The target was a DUF952 domain-containing protein from Spirosomataceae.

Target sequence: MATIYHITTKDWWATFENLDYYESPTFNEETFIHLSTTEQVSGVLERYYAGQTNLLKLHVDTEKLSAALKYEQATNNEYFPHLYGRLNKSAVLVVEFI

Starting minibinder: GYEVNAESPEEALEIGINVVEKEILSAEDVANLFIAVAEKAGFGVKGEIERLASKGLTPEELAELLIELIRKEVEKALNQ

In silico complex, binder last:
């Protein structure tokens, strides 16, 4: 089981409750969803979500993804997983309330 | 809190083990994770999990006990 993560808000996630897929808030502008490895999650929370409540950490099984996953260099010269397509909810194995 | 999405009791347990192996969790997080695993697997062991969680164990000790508890429930379900 190869797990990567996505941080979103509870309210944004809820707008997809009746759909079998999820899109991040910036998906239409960027064409991919930002994901994070285990080691990258704390940095993402600090950089983009400091002081925010009602956050979710989605645990994503890379083996169940329907869209293409590409590791691309981004913040801090680190390679981050980018999902080029919608996130099929069947790949989301855990919703963690943080 | 946790919601677990699994197709079988065996997969639910595998997910719980994977989270514990990949993340640093408090004892409270461990208990909540395995309550979610047990609920998804259909095992009525929430009270036993809560009882074990009240013993002041380290997160690692608690996880080992809860994994074994759930594993025994999975084995019982397979042997019906």
């Amino acid at each position: 089981m190869a797990t990567i993560y996505h941080i979103t808000t509870k309210d944004w996630w809820a707008t997809f409750e009746n759909l079998d897929y999820y899109e991040s808030p910036t998906f239409n502008e960027e064409t991919f969803i930002h994901l994070s490895t285990t080691e990258q999650v704390s940095g993402v929370l600090e950089r983009y979500y400091a002081g925010q409540t009602n956050l979710l950490k989605l645990h994503v099984d890379t083996e169940k993804l329907s869209a293409a996953l590409k590791y691309e260099q981004a913040t801090n010269n680190e390679y981050f997983p980018h999902l080029y397509g919608r996130l099929n909810k069947s790949a989301v194995l855990v919703v963690e309330f943080i | 809190g946790y919601e677990v999405n699994a197709e079988s009791p065996e997969e639910a347990l595998e997910i719980g083990i994977n989270v514990v192996e990949k993340e640093i969790l408090s004892a409270e997080d461990v208990a909540n994770l395995f309550i979610a695993v047990a609920e998804k697997a259909g095992f009525g062991v929430k009270g036993e999990i809560e009882r074990l969680a009240s013993k002041g164990l380290t997160p690692e000790e608690l996880a080992e006990l809860l994994i074994e508890l759930i594993r025994k429930e999975v084995e019982k379900a397979l042997n019906q």

All structures and binding outcomes described here were predicted computationally, and none was measured in an experiment.

The first mutant was E3Q+N18L+E23M. In the starting binder, E3 paired its backbone with target V95 and lay against F97, N18 touched target M1 and hydrogen-bonded to T3, and E23 formed a hydrogen bond with target Y5 and a salt bridge with K57, near the like charge of E96. The mutant behaved as a compromised binder in the prediction. Q3 kept only the backbone bond, L18 and M23 merely rested on target M1 and K57, and binder E14 left M1. The lost polar bonds may have been responsible, although no change was isolated.

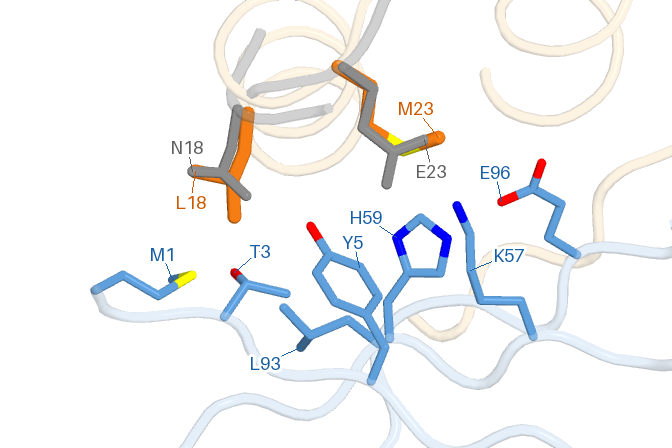
E23M and N18L near target M1, T3, Y5 and K57, with old side chains in gray, new ones in orange and target residues in blue. Throughout, dashed lines are the polar contacts of just the one model drawn; a bond that most other predictions lack is treated as absent in the text.

P59A replaced a proline in the binder's fourth helix that had no stable contact with the target. With this change, predicted binding went up, and the mutant became the running best. A59 made no contact either. Alanine generally suits a helix better than proline, so the benefit may have come through the binder's own fold.

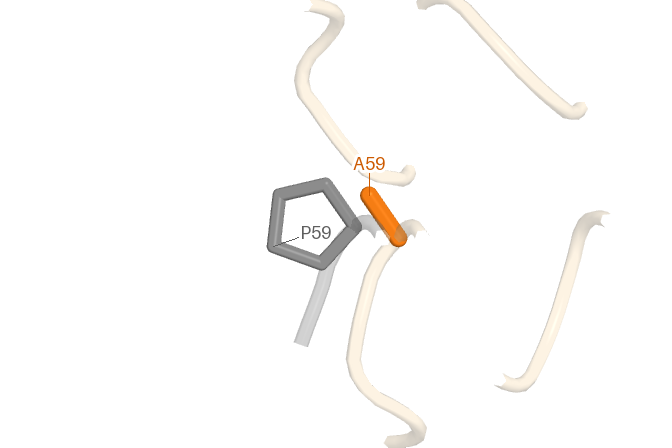
P59A, with no target residue near enough to draw.

In N5Y+K22N, the first change fell on the binder's first strand, where N5 hydrogen-bonded to the backbones of target V92 and L93 and leaned on L93. K22, in the first helix, only grazed target M1, A2, T3, Y5 and T38. The model estimated that the pair boosted binding, and both changes were carried forward. Binder Y5 gave up the V92 bond but kept the L93 backbone pairing and covered L93 and V95. N22 remained peripheral, while binder E23 settled against target Y5. Covering the hydrophobic strand plausibly helped, but K22N may have contributed.

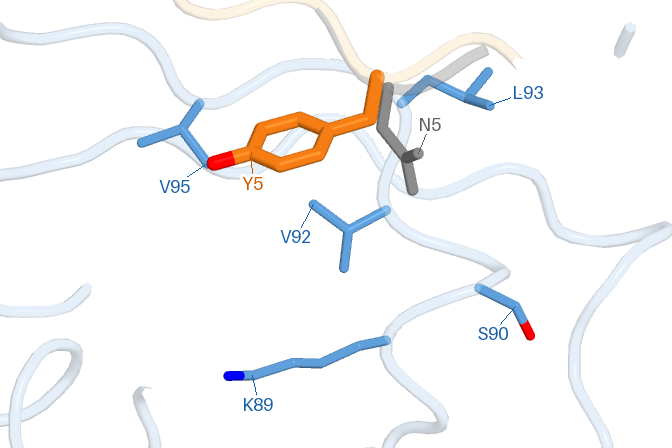
N5Y beside target V92, L93 and V95.

Y5P+E14K altered that same tyrosine, which lay on target L93 and V95, together with E14, which rested on target M1. The mutant was modelled as a severely compromised binder. P5 still touched L93 but lost the backbone bond, and K14 had no lasting contact. The binder shifted, breaking the bridge from its E11 to target K64 and pulling its I15 off M1 and L93, while new contacts formed with target V94 and T3. Proline lacks an amide hydrogen and probably disrupted strand pairing, although E14K was not tested separately.

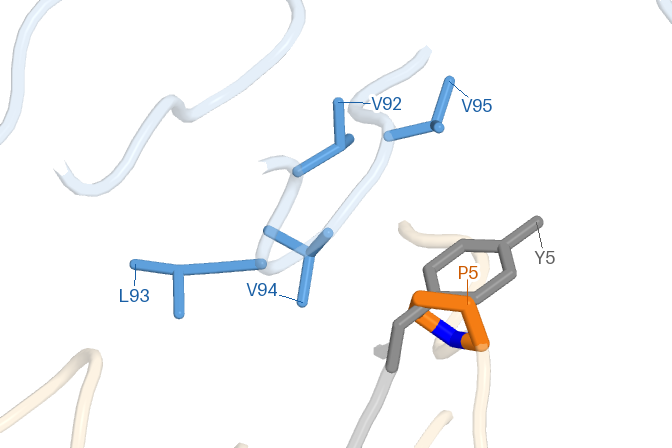
Y5P beside target V92, L93, V94 and V95.

E3M+E11S+I15V involved binder E3, which contacted target V95 and F97, and two residues of the first helix: E11, salt-bridged to target K64, and I15, seated on target M1 and L93. When these changes were applied, computed binding went down. M3 retained the backbone bond without touching F97, S11 lost the bridge, and V15 reached only L93. Several small losses may have added up.

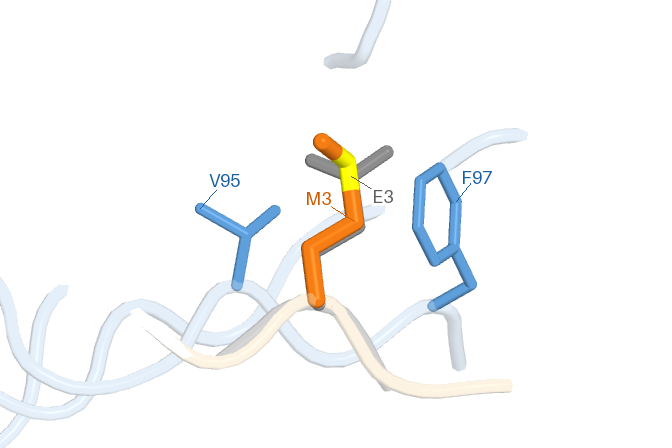
E3M beside target V95 and F97.

I35L changed a residue in the binder's second helix that did not engage the target. The model estimated that binding was essentially unchanged, and the running best stood. L35 also stayed clear of the interface, as might be expected of an exchange between isomers.

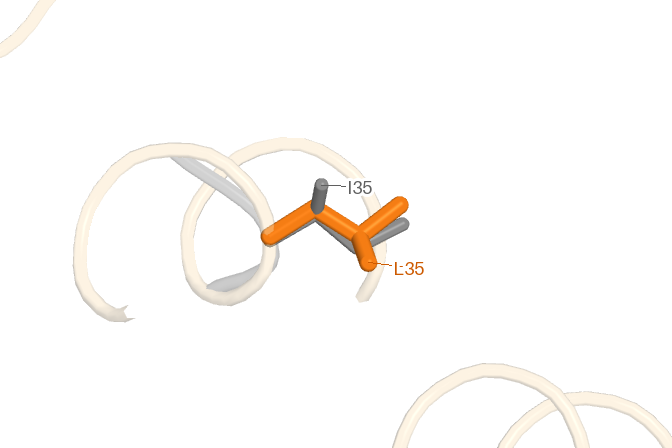
I35L, with no target residue in drawing range.

Y5F removed the hydroxyl from the binder tyrosine that covered target L93 and V95. In the prediction it behaved as a binder equivalent to the running best, and it was not adopted. F5 preserved both contacts and the backbone bond, although binder E3 slipped off target F97. The hydroxyl therefore seemed dispensable.

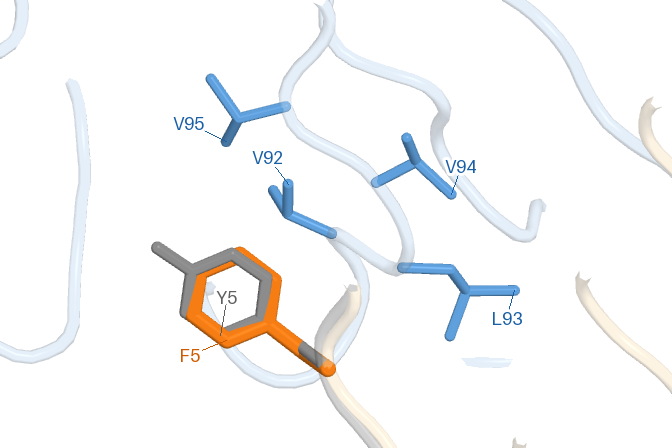
Y5F beside target V92, L93, V94 and V95.

E3L+I15V returned to binder E3, which lay along target V95 and F97, and I15, which spanned target M1 and L93. With both applied, predicted binding stayed flat, and neither was kept. L3 maintained the backbone bond and the F97 contact, V15 again missed M1, and binder Y2 gained a contact with target V94. Valine was thus tolerated in this combination, suggesting that it did not by itself explain the result for E3M+E11S+I15V.

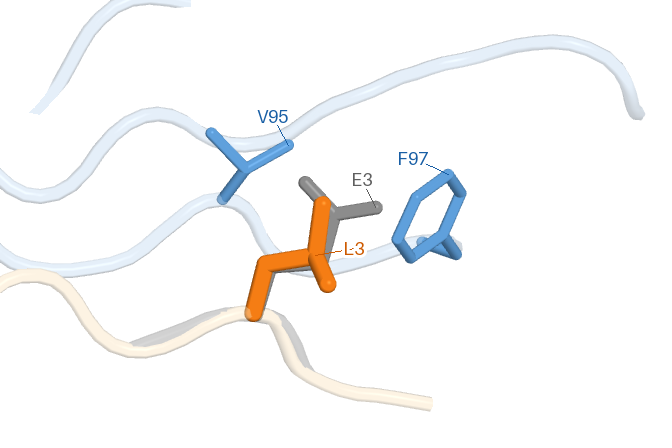
E3L beside target V95 and F97.

K72E reversed a charge in the binder's fourth helix, at a position with no regular partner on the target. The model estimated no real change in binding, so lysine stayed. E72 found no partner either. Binder E23 no longer rested against target Y5, apparently at little cost.

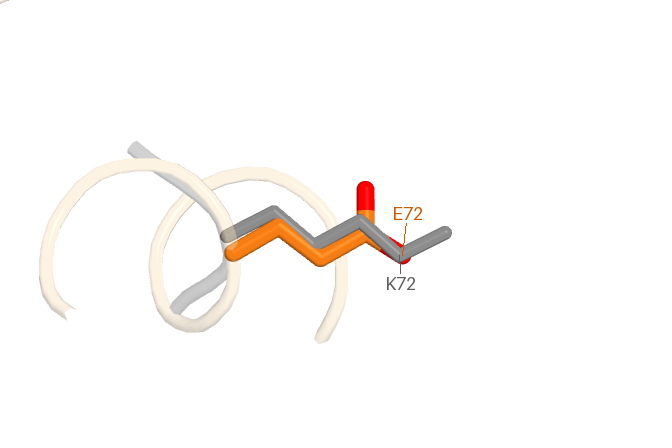
K72E, with no target residue close enough to show.

I15S+E23L replaced the binder isoleucine lying on target M1 and L93 and the loop glutamate bonded to target Y5 and K57. The mutant was predicted to be a much poorer binder. S15 and L23 only brushed the target. Binder E3 left F97 and binder Y5 lost its side-chain contact with L93, and new contacts with target W13, L93 and V94 did not compensate. A small polar residue on a hydrophobic patch and a hydrophobic residue among polar partners were both likely mismatches, but their effects could not be separated.

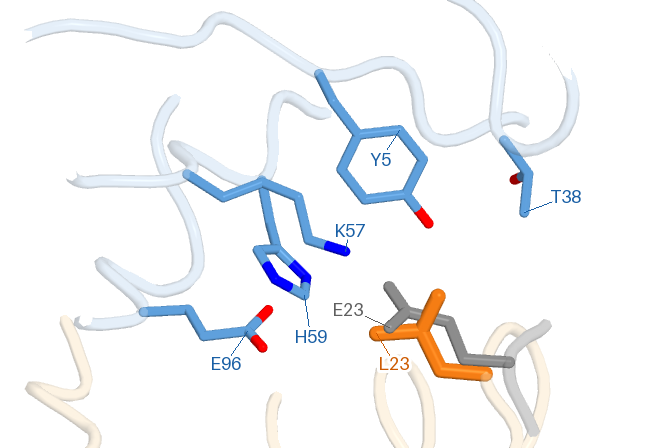
E23L near target Y5, T38, K57, H59 and E96.

In Y2A+Y5H+V19Q, the original binder residues rested on target E96, on L93 and V95, and on H59, respectively. When the three changes were applied, computed binding fell steeply. The model could not place the binder reliably, so no new contacts could be described. Each change made a contacting side chain smaller or more polar, which may have removed too much hydrophobic surface at once.

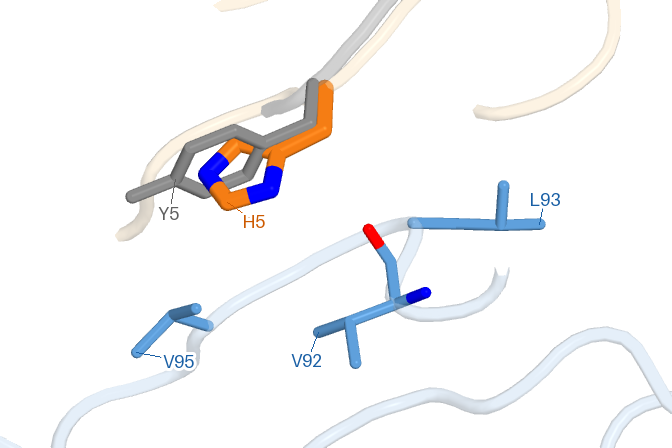
Y5H with target V92, L93 and V95.

A27R changed an alanine in the binder's second helix that had no persistent target contact. The model estimated that binding remained about the same, and the change was dropped. Despite its length, R27 gained no partner. Binder E23 again eased away from the ring of target Y5.

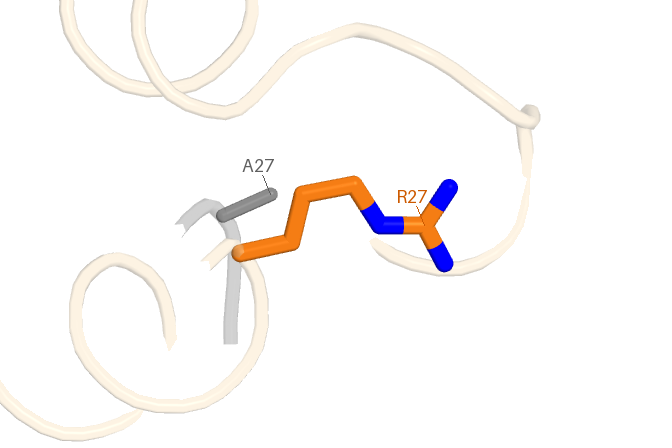
A27R, with no target residue nearby to draw.

E23R reversed the charge of the binder residue that hydrogen-bonded to target Y5 and bridged to K57 while sitting near E96. It behaved as a compromised binder in the model. R23 formed a salt bridge with E96, but lost the Y5 contacts and brought a positive charge close to K57. This single change suggested that the site preferred a carboxylate, in keeping with the poorer mutants containing methionine or leucine there.

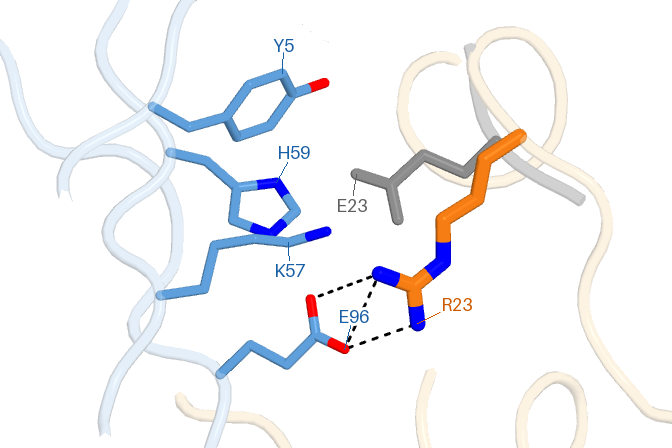
E23R near target Y5, K57, H59 and E96.

E21K+K40S+L78A changed the binder's first, second and fourth helices at positions that made no sustained contact with the target. With these changes, predicted binding went up, and the mutant became the running best. None of the new residues engaged the target, while binder Y5 lost contact with target V95 and binder E23 no longer lay against target Y5. The contacts did not explain the gain, and no single change could be credited.

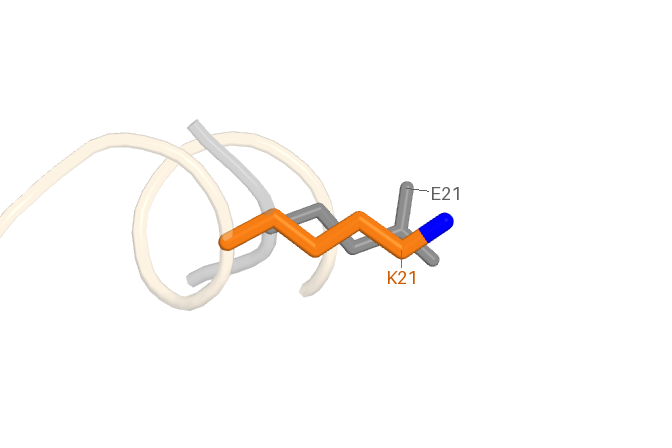
E21K, with no target residue within drawing distance.

E11A truncated the binder glutamate that bridged to target K64. The model estimated that this left binding much as it was, and the running best was retained. A11 had no contact, and binder I15 moved off target M1. The bridge appeared expendable, perhaps because charge pairs exposed to water often contribute little.

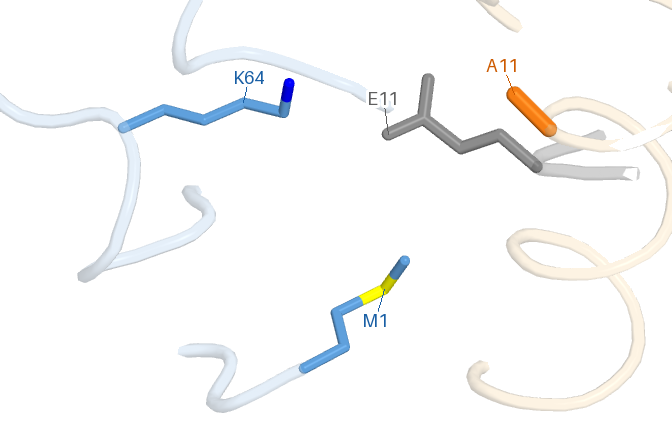
E11A near target M1 and K64.

Y2I+E11S replaced binder Y2, which lay against target E96, and the same K64-bridging glutamate. The mutant behaved as a weaker binder in the prediction. I2 touched V94 as well as E96, and S11 touched nothing consistently. Binder Y5 regained target V95, but E3 lost F97. Since alanine had been tolerated at position 11, the lost bridge was an unlikely sole cause. Either removal of the aromatic ring or serine's low helix propensity could have mattered.

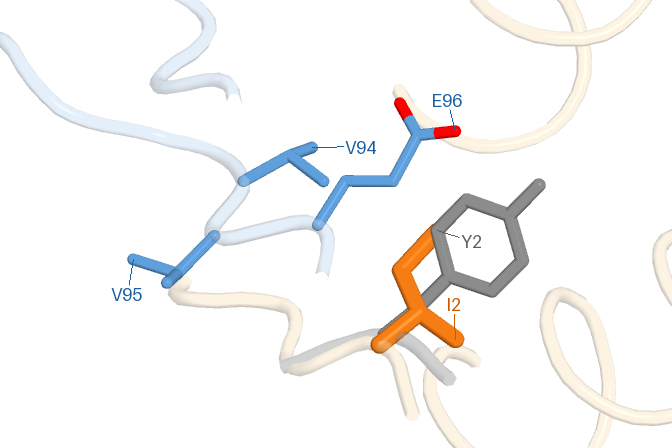
Y2I beside target V94, V95 and E96.

E11Q+E28K neutralized the binder's partner for target K64 and reversed the charge of a second-helix residue outside the interface. When both were applied, computed binding stayed level, and they were set aside. Q11 only skimmed K64 and L93, K28 made no contact, and binder Y5 touched target V95 again. This supported the inference that position 11 did not need a charge.

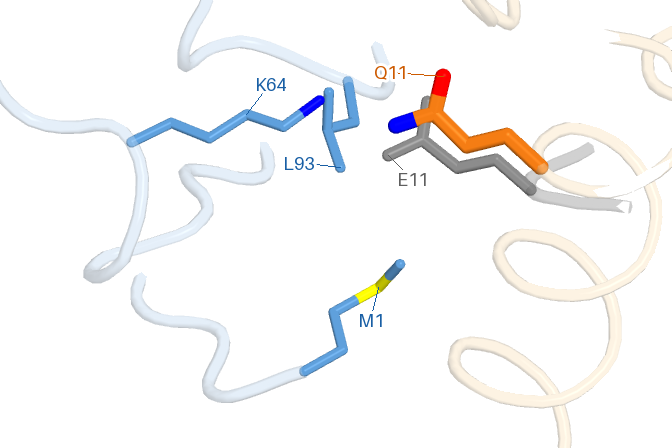
E11Q near target M1, K64 and L93.

Y5L exchanged the binder tyrosine, then paired with and resting on target L93, for an aliphatic residue. The model estimated that binding changed little, so tyrosine was kept. L5 preserved the backbone bond while its side chain met V92 instead, and binder E3 lost target F97. Aromaticity seemed unnecessary when a sizeable hydrophobic side chain and the strand pairing remained.

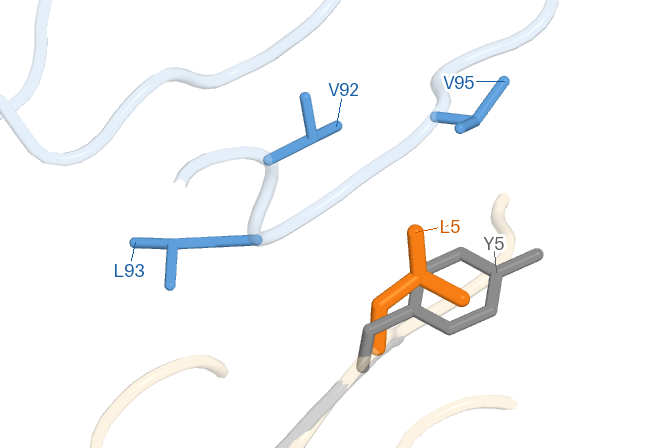
Y5L beside target V92, L93 and V95.

T58S changed a binder loop residue with no enduring target contact. The mutant was modelled as equivalent to the running best and was not taken up. S58 also stayed off the target, so the missing methyl group presumably mattered little.

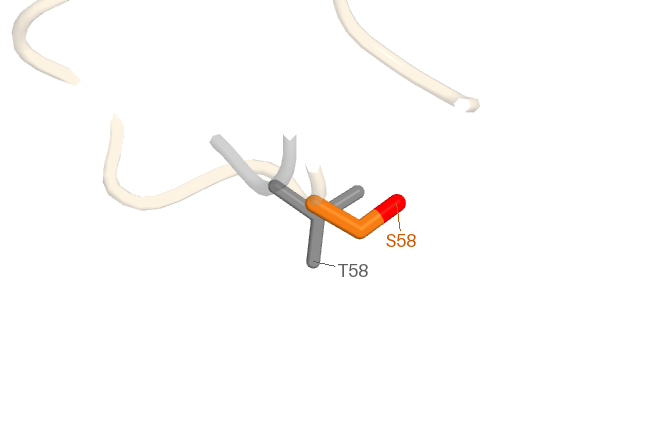
T58S, with no target residue close enough to appear.

The best design overall carried N5Y+E21K+K22N+K40S+P59A+L78A. It was predicted to bind far better than the starting binder, with a confidently modelled interface in which binder E7, as well as E11, bridged to target K64.

Final minibinder: GYEVYAESPEEALEIGINVVKNEILSAEDVANLFIAVAESAGFGVKGEIERLASKGLTAEELAELLIELIRKEVEKAANQ

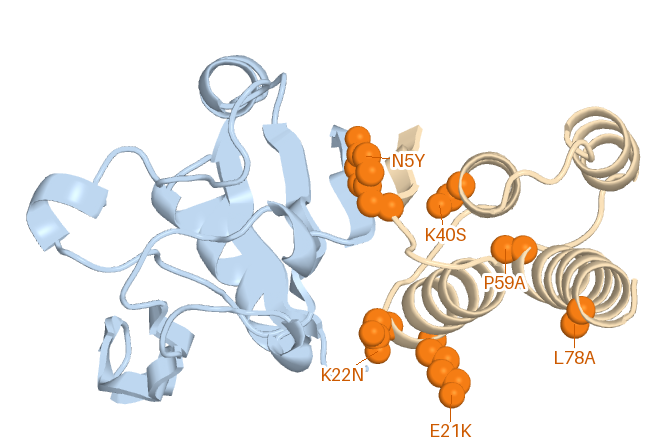
The final complex, with the target in pale blue, the binder in pale orange and side chains that differ from the start as orange spheres.

The predictions favored a binder whose G1, E3 and Y5 paired through their backbones with target F97, V95 and L93. Position 5 accepted tyrosine, phenylalanine or leucine, position 3 tolerated leucine alongside I15V, and tyrosine remained the safest choice at position 2, against target E96. In the first helix, the favored arrangement kept E14 and N18 on target M1, with N18 also bonded to T3, and hydrophobic residues at 15 and 19 against L93 and H59, although these positions were changed only in combinations. Position 23 favored glutamate facing target K57, whereas the bridge from position 11 to K64 was optional. The predictions argued against arginine at 23 and, less directly, against hydrophobic residues there, proline in the pairing strand, serine at 11 and polar replacements at 15 or 19. Positions away from the target also deserved attention, since two of the predicted gains arose entirely outside the interface.